The site on this target, the symmetrical bis(5'-nucleosyl)-tetraphosphatase from Dethiobacter, posed a problem of mixed chemistry. Its helices interspersed hydrophobic side chains with charged ones, while a neighbouring loop offered polar groups and exposed backbone. A binder had to cover the greasy patches without stranding the polar ones.

The target sequence: MPVEPTIQLLREKLPPALFLHCSSVAKTAVELASDLGADKSQAQLAGLLHDCARHLSPGELFFLAEANDIEVDWFHRRYPVLLHAPIGAFIARSWGFNDETVLDAIRCHTLGLPGMSLLGRILYAADKIEPGRNYPGVEQLRVKICNDFHSGLLDVVAHSISYIMSGKQAVHPSTVSFWNWLLDITL

The starting design, a 63-residue minibinder: MNDFLDFLTEEERAQFERMRELNYRLSMARSRGDRAEYRRLYREFRRLMGGYYFDEPYDDEFR

Here is the predicted structure of the unmutated complex.
Amino acid sequence: MPVEPTIQLLREKLPPALFLHCSSVAKTAVELASDLGADKSQAQLAGLLHDCARHLSPGELFFLAEANDIEVDWFHRRYPVLLHAPIGAFIARSWGFNDETVLDAIRCHTLGLPGMSLLGRILYAADKIEPGRNYPGVEQLRVKICNDFHSGLLDVVAHSISYIMSGKQAVHPSTVSFWNWLLDITL
Amino acid sequence: MNDFLDFLTEEERAQFERMRELNYRLSMARSRGDRAEYRRLYREFRRLMGGYYFDEPYDDEFR
Repeated sequence: MPVEPTIQLLREKLPPALFLHCSSVAKTAVELASDLGADKSQAQLAGLLHDCARHLSPGELFFLAEANDIEVDWFHRRYPVLLHAPIGAFIARSWGFNDETVLDAIRCHTLGLPGMSLLGRILYAADKIEPGRNYPGVEQLRVKICNDFHSGLLDVVAHSISYIMSGKQAVHPSTVSFWNWLLDITL
Repeated sequence: MNDFLDFLTEEERAQFERMRELNYRLSMARSRGDRAEYRRLYREFRRLMGGYYFDEPYDDEFR
């Protein structure tokens, strides 16, 4: 789908604030892709689409998961909002977006996945550090990402795990495996 | 390429710039320890972002 119809579709489908977030992530992902020599068109599309299910209620997410054979484990039952990643990939496909590299990045953007593609790592990082983020330490993470992408991404994942643990919330096994895998490839 | 930015409306571009301005002012208020100004700016920022951008890794609702 060309860029202009995609923007028109997202403007129609998403609440304005969510569209603002998706646009901010897309811009950040394109900048990272440019720096890393990755496909900027894929990065743009992944950013624009990644949260297209973020506004859906838990009931809506569960209904779509069941109707479309998307797995809902105990973790997603406890944290239904995390279904927006796999449901978002499904919705994007239903709108006619068929690039599997883009859809895989969307599917994994919240929890991470060991062996995640460069596009997936770019989307994960962009979502955490885009200019709309304002948690303590985000400025330093942006600098580290710019200076050494994978070293900075390690710190982003570490920050996320620490925050989850400080709130005494469950850490998904996929996120732990993602951290360990990143550590192995980063030195 | 650059392409999706070319298709944003003037209002959408203004929202983008407002987000960046608020983020900068929040960062300055935090570094100065100006808690009253930070809290005021944060309410405006949350209103702009519609609650989708809590500083939670994956679910702001469980806080």

All structures and binding effects described here came from computation, and none from measurement. Each candidate carried substitutions in the binder and was compared with the baseline, the best design up to that point.

For binding to the target, E12->Q/Y58->L was predicted to be severely detrimental. In the baseline, binder E12 on the first helix formed a salt bridge with target R11 and lay against target F19. Binder Y58, near the C-terminus, packed among target F75, Y79, L82 and I164 and hydrogen-bonded to the backbone of target A170. Glutamine removed the charge and leucine the hydroxyl-bearing ring, but the candidate had no reliable placement, so the two effects could not be separated.

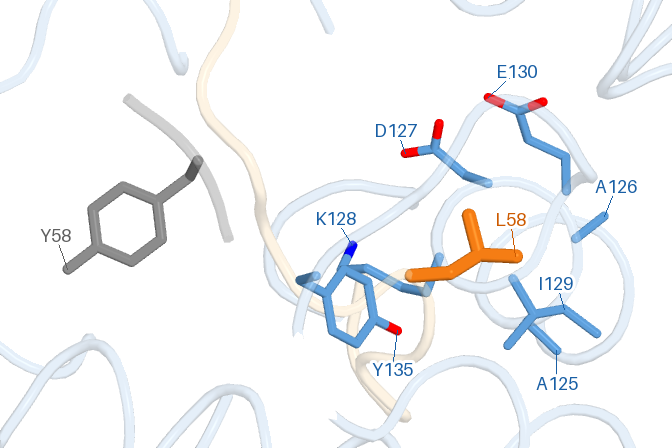
Y58->L overlaid on the earlier pose near target D127, K128 and Y135, with the old side chain gray, the new one orange and target residues blue. Here and below, any dashes link polar atoms that lie close in one sampled model; only those that persist from model to model count as bonds in the text.

R30->Q/Y38->D was worth a look because it greatly impaired predicted binding. Binder R30, on the first helix, had bonded to the backbone of target N134 and paired with target E139. Glutamine kept the hydrogen bond but lost the salt bridge. Binder Y38 had only grazed target N134, and aspartate made no lasting contact. Binder F54 and E56 also lost contacts. Trading a cation for an anion near this acidic spot may have hurt, though neither substitution was tested alone.

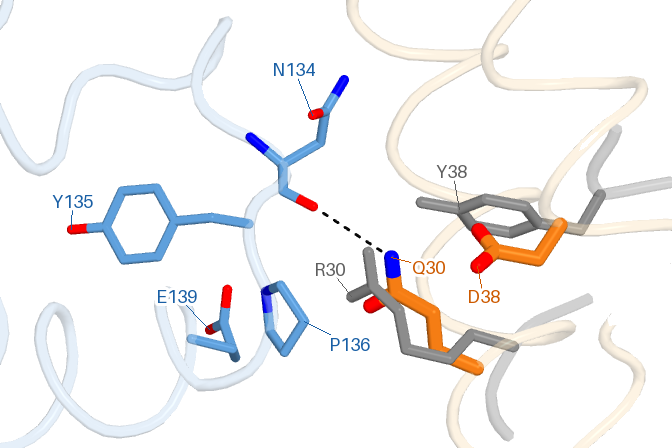
R30->Q/Y38->D beside target N134, Y135, P136 and E139.

Under F16->M/N23->F/F62->D, the modelled interface became much weaker. Binder F16 had rested on target L20, S23, S24 and K27, binder N23 had hydrogen-bonded to the backbone of target P131 and R133, and binder F62 had no stable partner. No dependable pose emerged. A phenylalanine so close to the target loop might have crowded it, but the other substitutions could also have contributed.

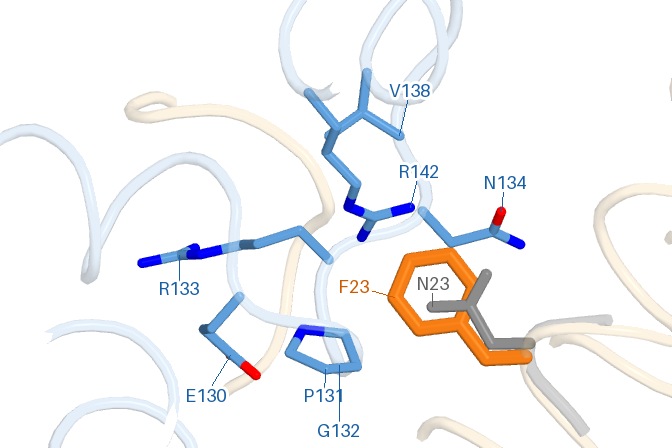
N23->F overlaid on the earlier pose beside target P131, G132, R133 and N134.

Introducing F62->S gave essentially no shift in predicted binding. Neither phenylalanine nor serine at this C-terminal position held on to the target, which suggested that the ring was dispensable in the starting design. The baseline stayed unchanged.

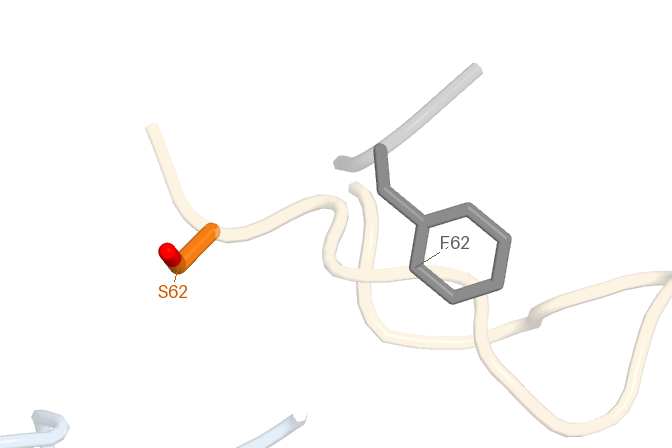
F62->S with the old binder overlaid on the new pose and no target residue near enough to draw.

When the binder took on Y58->M, its predicted engagement with the target was preserved. Methionine gave up all of the tyrosine's steady contacts, while binder M49 gained target H21 and binder Y53 reached target E130 and R133. Either these gains compensated or the tyrosine had contributed little. The substitution was not kept, but it shifted suspicion for the first candidate's decline towards E12->Q.

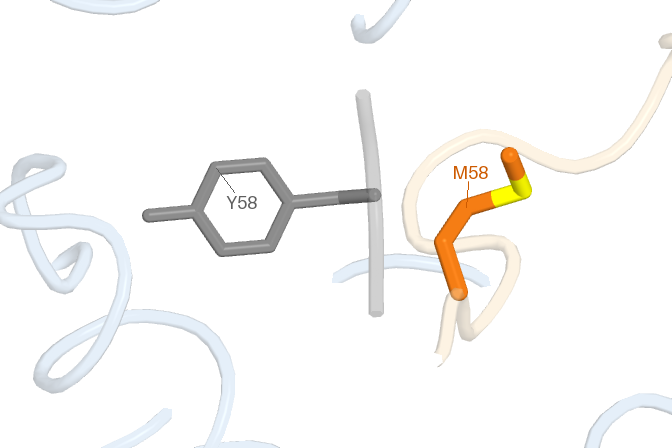
Y58->M with the old binder overlaid on the new pose and no target residue within drawing range.

For predicted binding, F4->I/F7->Y/E56->D was beneficial, and it became the baseline. In the binder's N-terminal loop, I4 retained the phenylalanine's packing on target I7, K27, Q44 and L48, while losing target S23 and A26 and a backbone hydrogen bond to Q44. Binder Y7 kept the earlier packing on target V3, E4 and I7 and the backbone bond to R11. The shorter binder D56 no longer hydrogen-bonded to target Y163. Elsewhere, binder D3 gained a salt bridge with target K27 and binder N23 bonded to target G132 and N134, although binder F16 and M19 left target L20. A more compact residue at position 4 may have let the loop settle differently, but the credit belonged to the set.

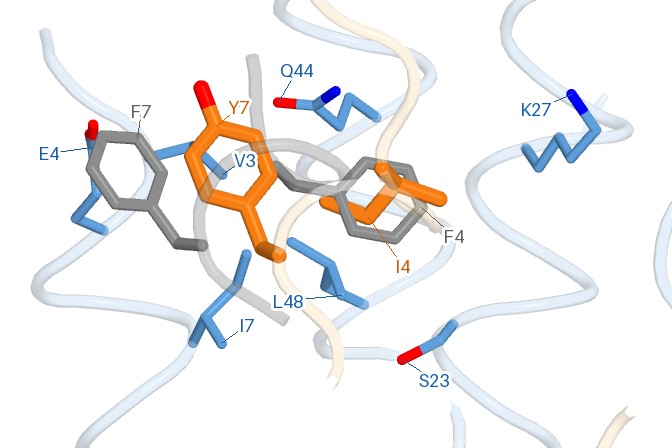
F4->I/F7->Y against target V3, E4, I7, K27, Q44 and L48.

L5->Y/E12->Q/F62->M drew attention because it sharply impaired computed binding. Binder L5 had packed on target K27, binder E12 had paired with target R11, and binder F62 in this baseline lay against target Y135 and Y163. The candidate could not be placed with confidence. Loss of the charge at position 12 was again a plausible cause, entangled with two changes in packing.

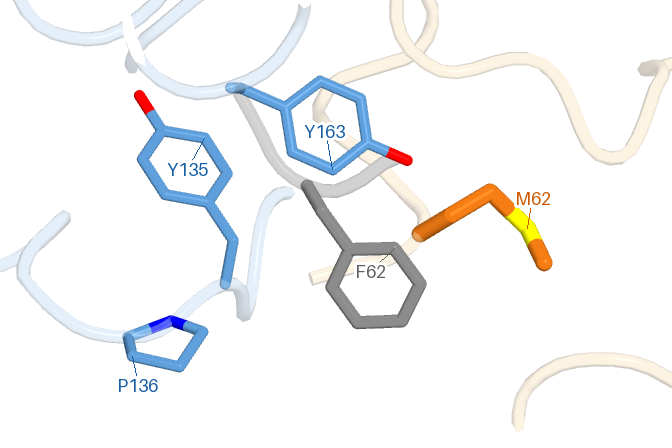
F62->M overlaid on the earlier pose near target Y135, P136 and Y163.

Under E12->H/F62->I, the predicted interface became far weaker. Histidine, mostly uncharged at neutral pH, could not be expected to replace the glutamate opposite target R11, and isoleucine removed the ring that had met target Y135 and Y163. Without a trustworthy pose, either explanation remained possible.

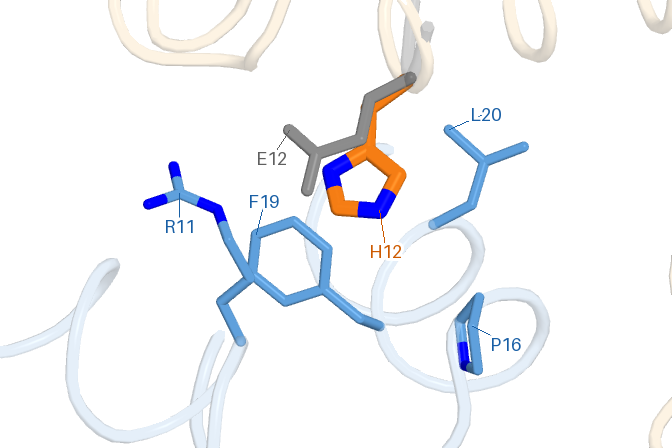
E12->H near target R11, P16, F19 and L20.

Introducing N23->A brought an improvement in predicted binding, and it was carried into the baseline. The asparagine had hydrogen-bonded to target N134 and to the backbone of target P131 and G132, whereas alanine simply packed on G132. Binder Y52 gained a backbone bond to target R54, and binder D59 paired with target R133 while approaching the like-charged target D127. Because this substitution stood alone, it showed that the asparagine's hydrogen bonds were expendable. A methyl group probably fitted against the glycine with less crowding and a smaller cost in shedding water.

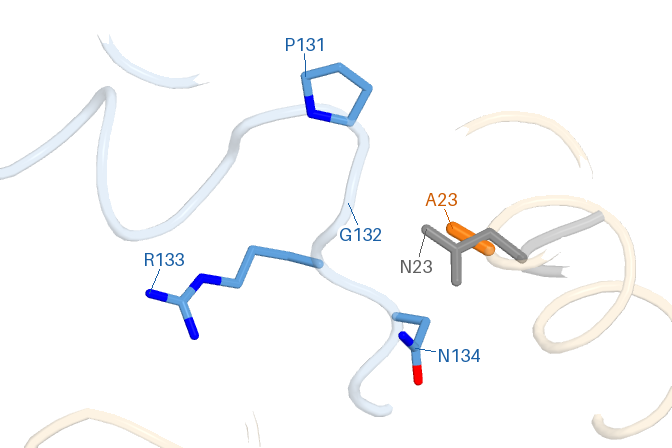
N23->A against target P131, G132, R133 and N134.

With E61->Q/R63->I in the binder, modelled engagement was preserved and the baseline stood. Binder E61 had packed on target Y135 and Y163, while glutamine only brushed the target loop. Binder R63 had scarcely reached target Y163, and isoleucine had no persistent contact. These terminal charges appeared to contribute little.

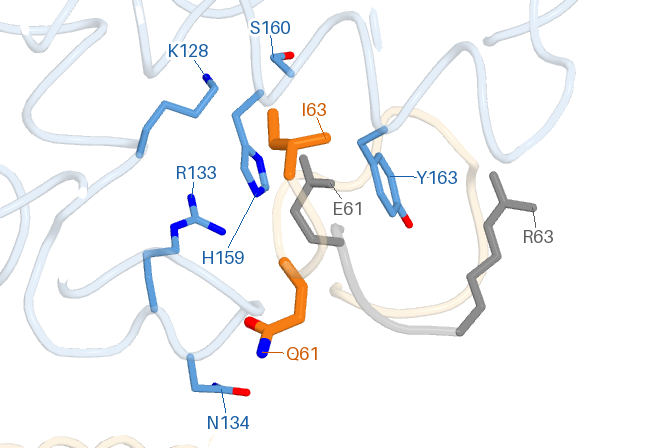
E61->Q/R63->I with the old binder overlaid on the new pose, near target R133, N134 and Y163.

For binding to the target, Y52->V/Y58->S was computed to be beneficial, and both substitutions joined the baseline. In the loop after the binder's second helix, V52 kept the tyrosine's packing on target A17 and L18 and its backbone bond to R54, gave up P15 and H55, and gained H21. Binder S58 left the patch around target Y79, L82 and I164 for target Y135. Binder M49 reached target A17, and binder D59 no longer sat close to target D127. Smaller side chains may have allowed a better seating and relieved that repulsion, although their separate shares were unknown.

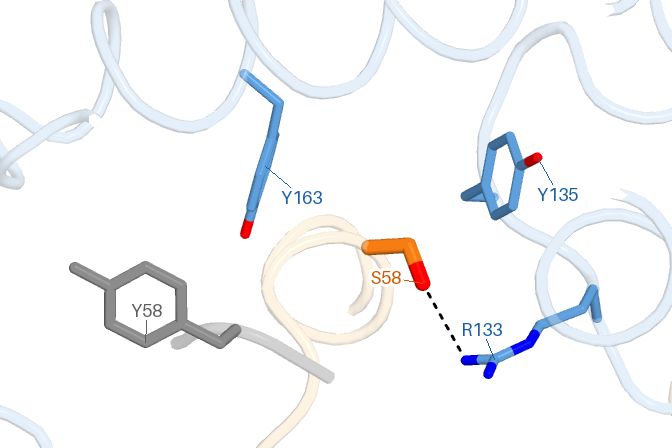
Y58->S with the old binder overlaid on the new pose, near target R133, Y135 and Y163.

A23->G/Y53->D/E61->L was instructive because it badly impaired predicted binding. Glycine only skimmed target G132, where alanine had packed, and tends to destabilize helices. Binder Y53 had hydrogen-bonded to target H21 and E130 and packed on E130, G132 and R133, while aspartate merely grazed target R54. Binder V52 lost its packing too. Binder L61 found target F75, L82 and I164, where glutamate had no steady partner, yet this did not rescue the candidate. Losing the tyrosine was a likely but unisolated cause.

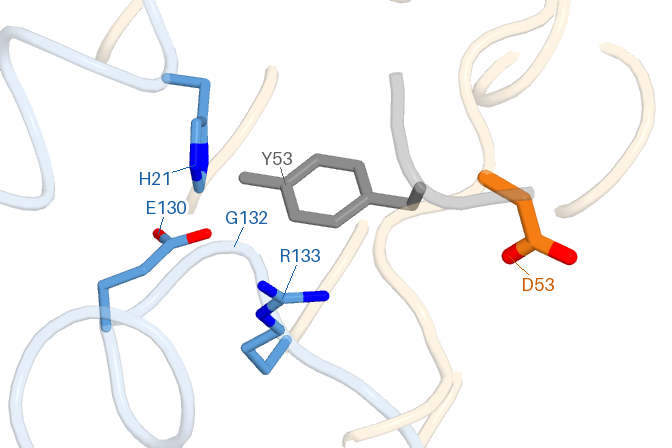
Y53->D beside target H21, E130, G132 and R133.

Under S27->N/S31->R, the modelled interface became neither stronger nor weaker, and the pair was dropped. On the binder's first helix, position 27 exchanged a hydrogen bond to target E139 for packing on target N134. Position 31 had no stable contact before or after. The serine's bond therefore seemed replaceable.

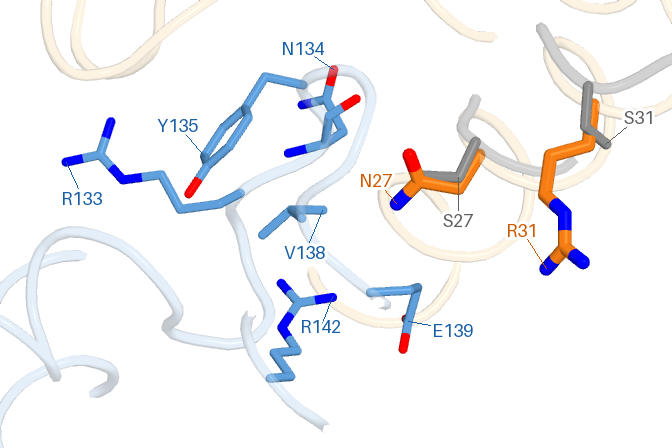
S27->N/S31->R near target N134, Y135, E139 and R142.

Introducing F16->Y/S31->R/V52->Y produced no real shift in predicted binding, leaving the baseline in place. Binder Y16 extended the phenylalanine's contact with target S24 to L20 and K27, and binder R31 now formed a salt bridge with target E139. Binder Y52 regained target P15 and H55 but lost H21. The added contacts brought no net benefit, and the tolerated return of tyrosine cautioned against crediting valine alone for the earlier gain.

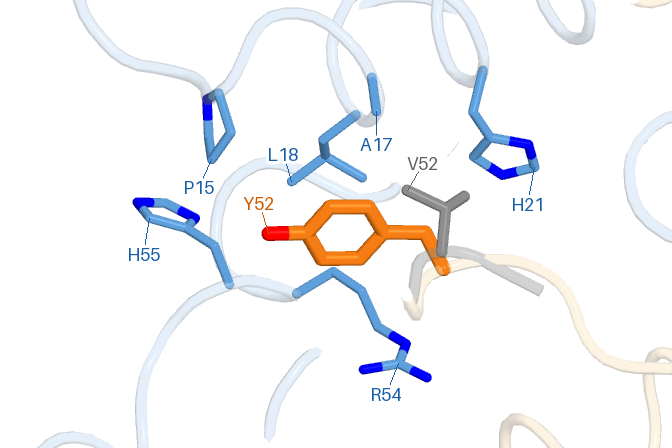
V52->Y among target P15, A17, L18, H21, R54 and H55.

When the binder took on E12->R/D56->T/F62->L, its predicted engagement was heavily impaired. Arginine put a positive charge where glutamate had paired with target R11, and threonine removed the acid with which binder D56 had come to pair with target R133. Binder F62 had no steady contact in this baseline. No credible pose resulted, so the electrostatic explanation remained an inference.

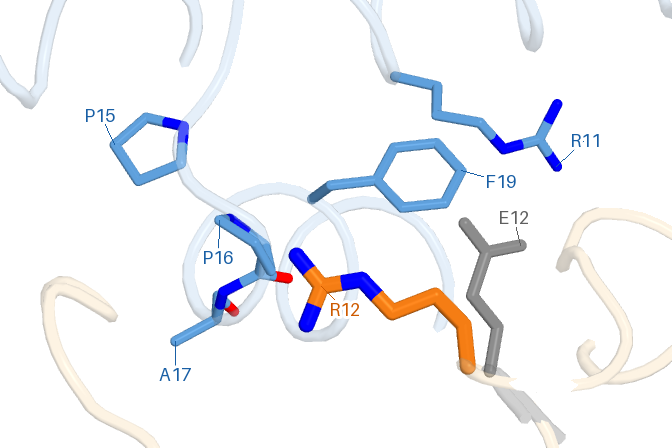
E12->R overlaid on the earlier pose near target R11, P16 and F19.

For predicted binding, R30->E/L48->D/D60->P was strongly detrimental. Binder E30 still packed on target P136 but lacked the arginine's hydrogen bond to the backbone of target N134, and it brought an acid into the neighbourhood of target E139. Position 48 only grazed target A17 as either residue, and position 60 stayed unengaged, though aspartate and proline could have disturbed the binder's helices. The pose shifted, and binder V52 and Y53 both lost target H21.

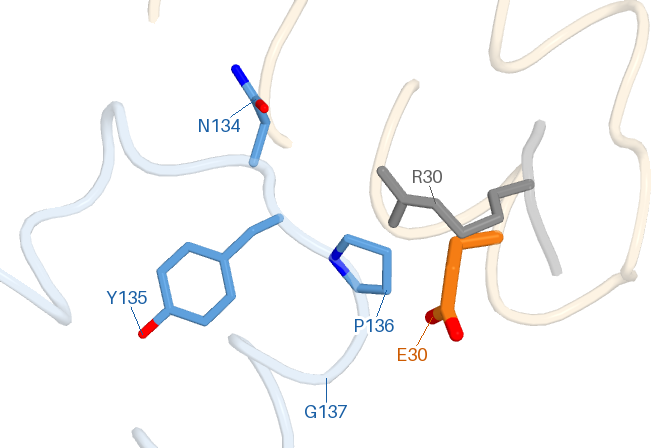
R30->E beside target N134, Y135, P136 and G137.

P57->D was worth noting because it did not move predicted binding appreciably. Proline, at the start of the binder's third helix, had packed on target Y163, and aspartate made no sustained contact. That packing appeared to be minor, and the substitution was not adopted.

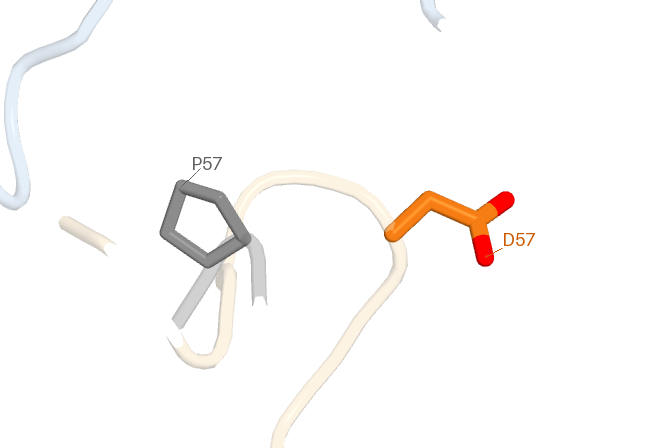
P57->D with the old binder overlaid on the new pose and no target residue close enough to show.

The best design overall carried F4->I/F7->Y/N23->A/Y52->V/E56->D/Y58->S. It was predicted to bind far better than the starting design, with a confidently modelled interface.

Its sequence: MNDILDYLTEEERAQFERMRELAYRLSMARSRGDRAEYRRLYREFRRLMGGVYFDDPSDDEFR

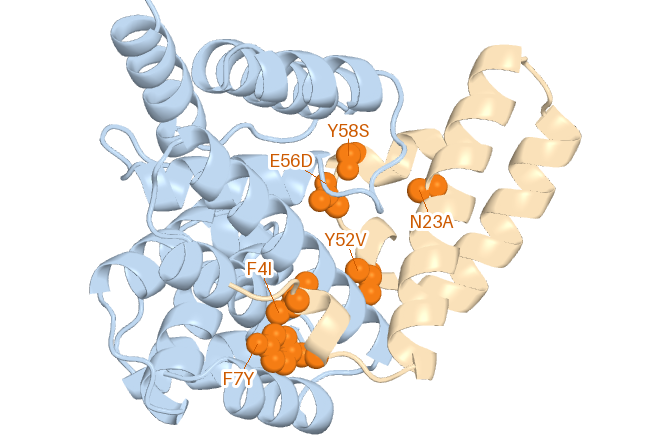
The whole final complex, with the target pale blue, the binder pale orange and side chains that differ from the start as orange spheres.

The predictions favored a compact hydrophobic residue at binder position 4 against target I7 and L48, an aromatic at 7 over target V3 and E4, and glutamate at 12 opposite target R11. Along the target's P131 to P136 loop, they favored alanine at binder position 23, arginine at 30 and tyrosine at 53, which also linked target H21 and E130. Binder position 52 accepted valine or tyrosine over target A17 and L18, and the best design paired binder D3, D55 and D56 with target K27, R54 and R133, respectively. The C-terminal stretch was more permissive, with no apparent need for a ring at 58.

The predictions argued against replacing binder E12, R30 or Y53, and against glycine or phenylalanine at 23, although each warning came from combined substitutions. The only improvement traced to a single substitution favored a small, snug side chain against target G132 over one that made more hydrogen bonds.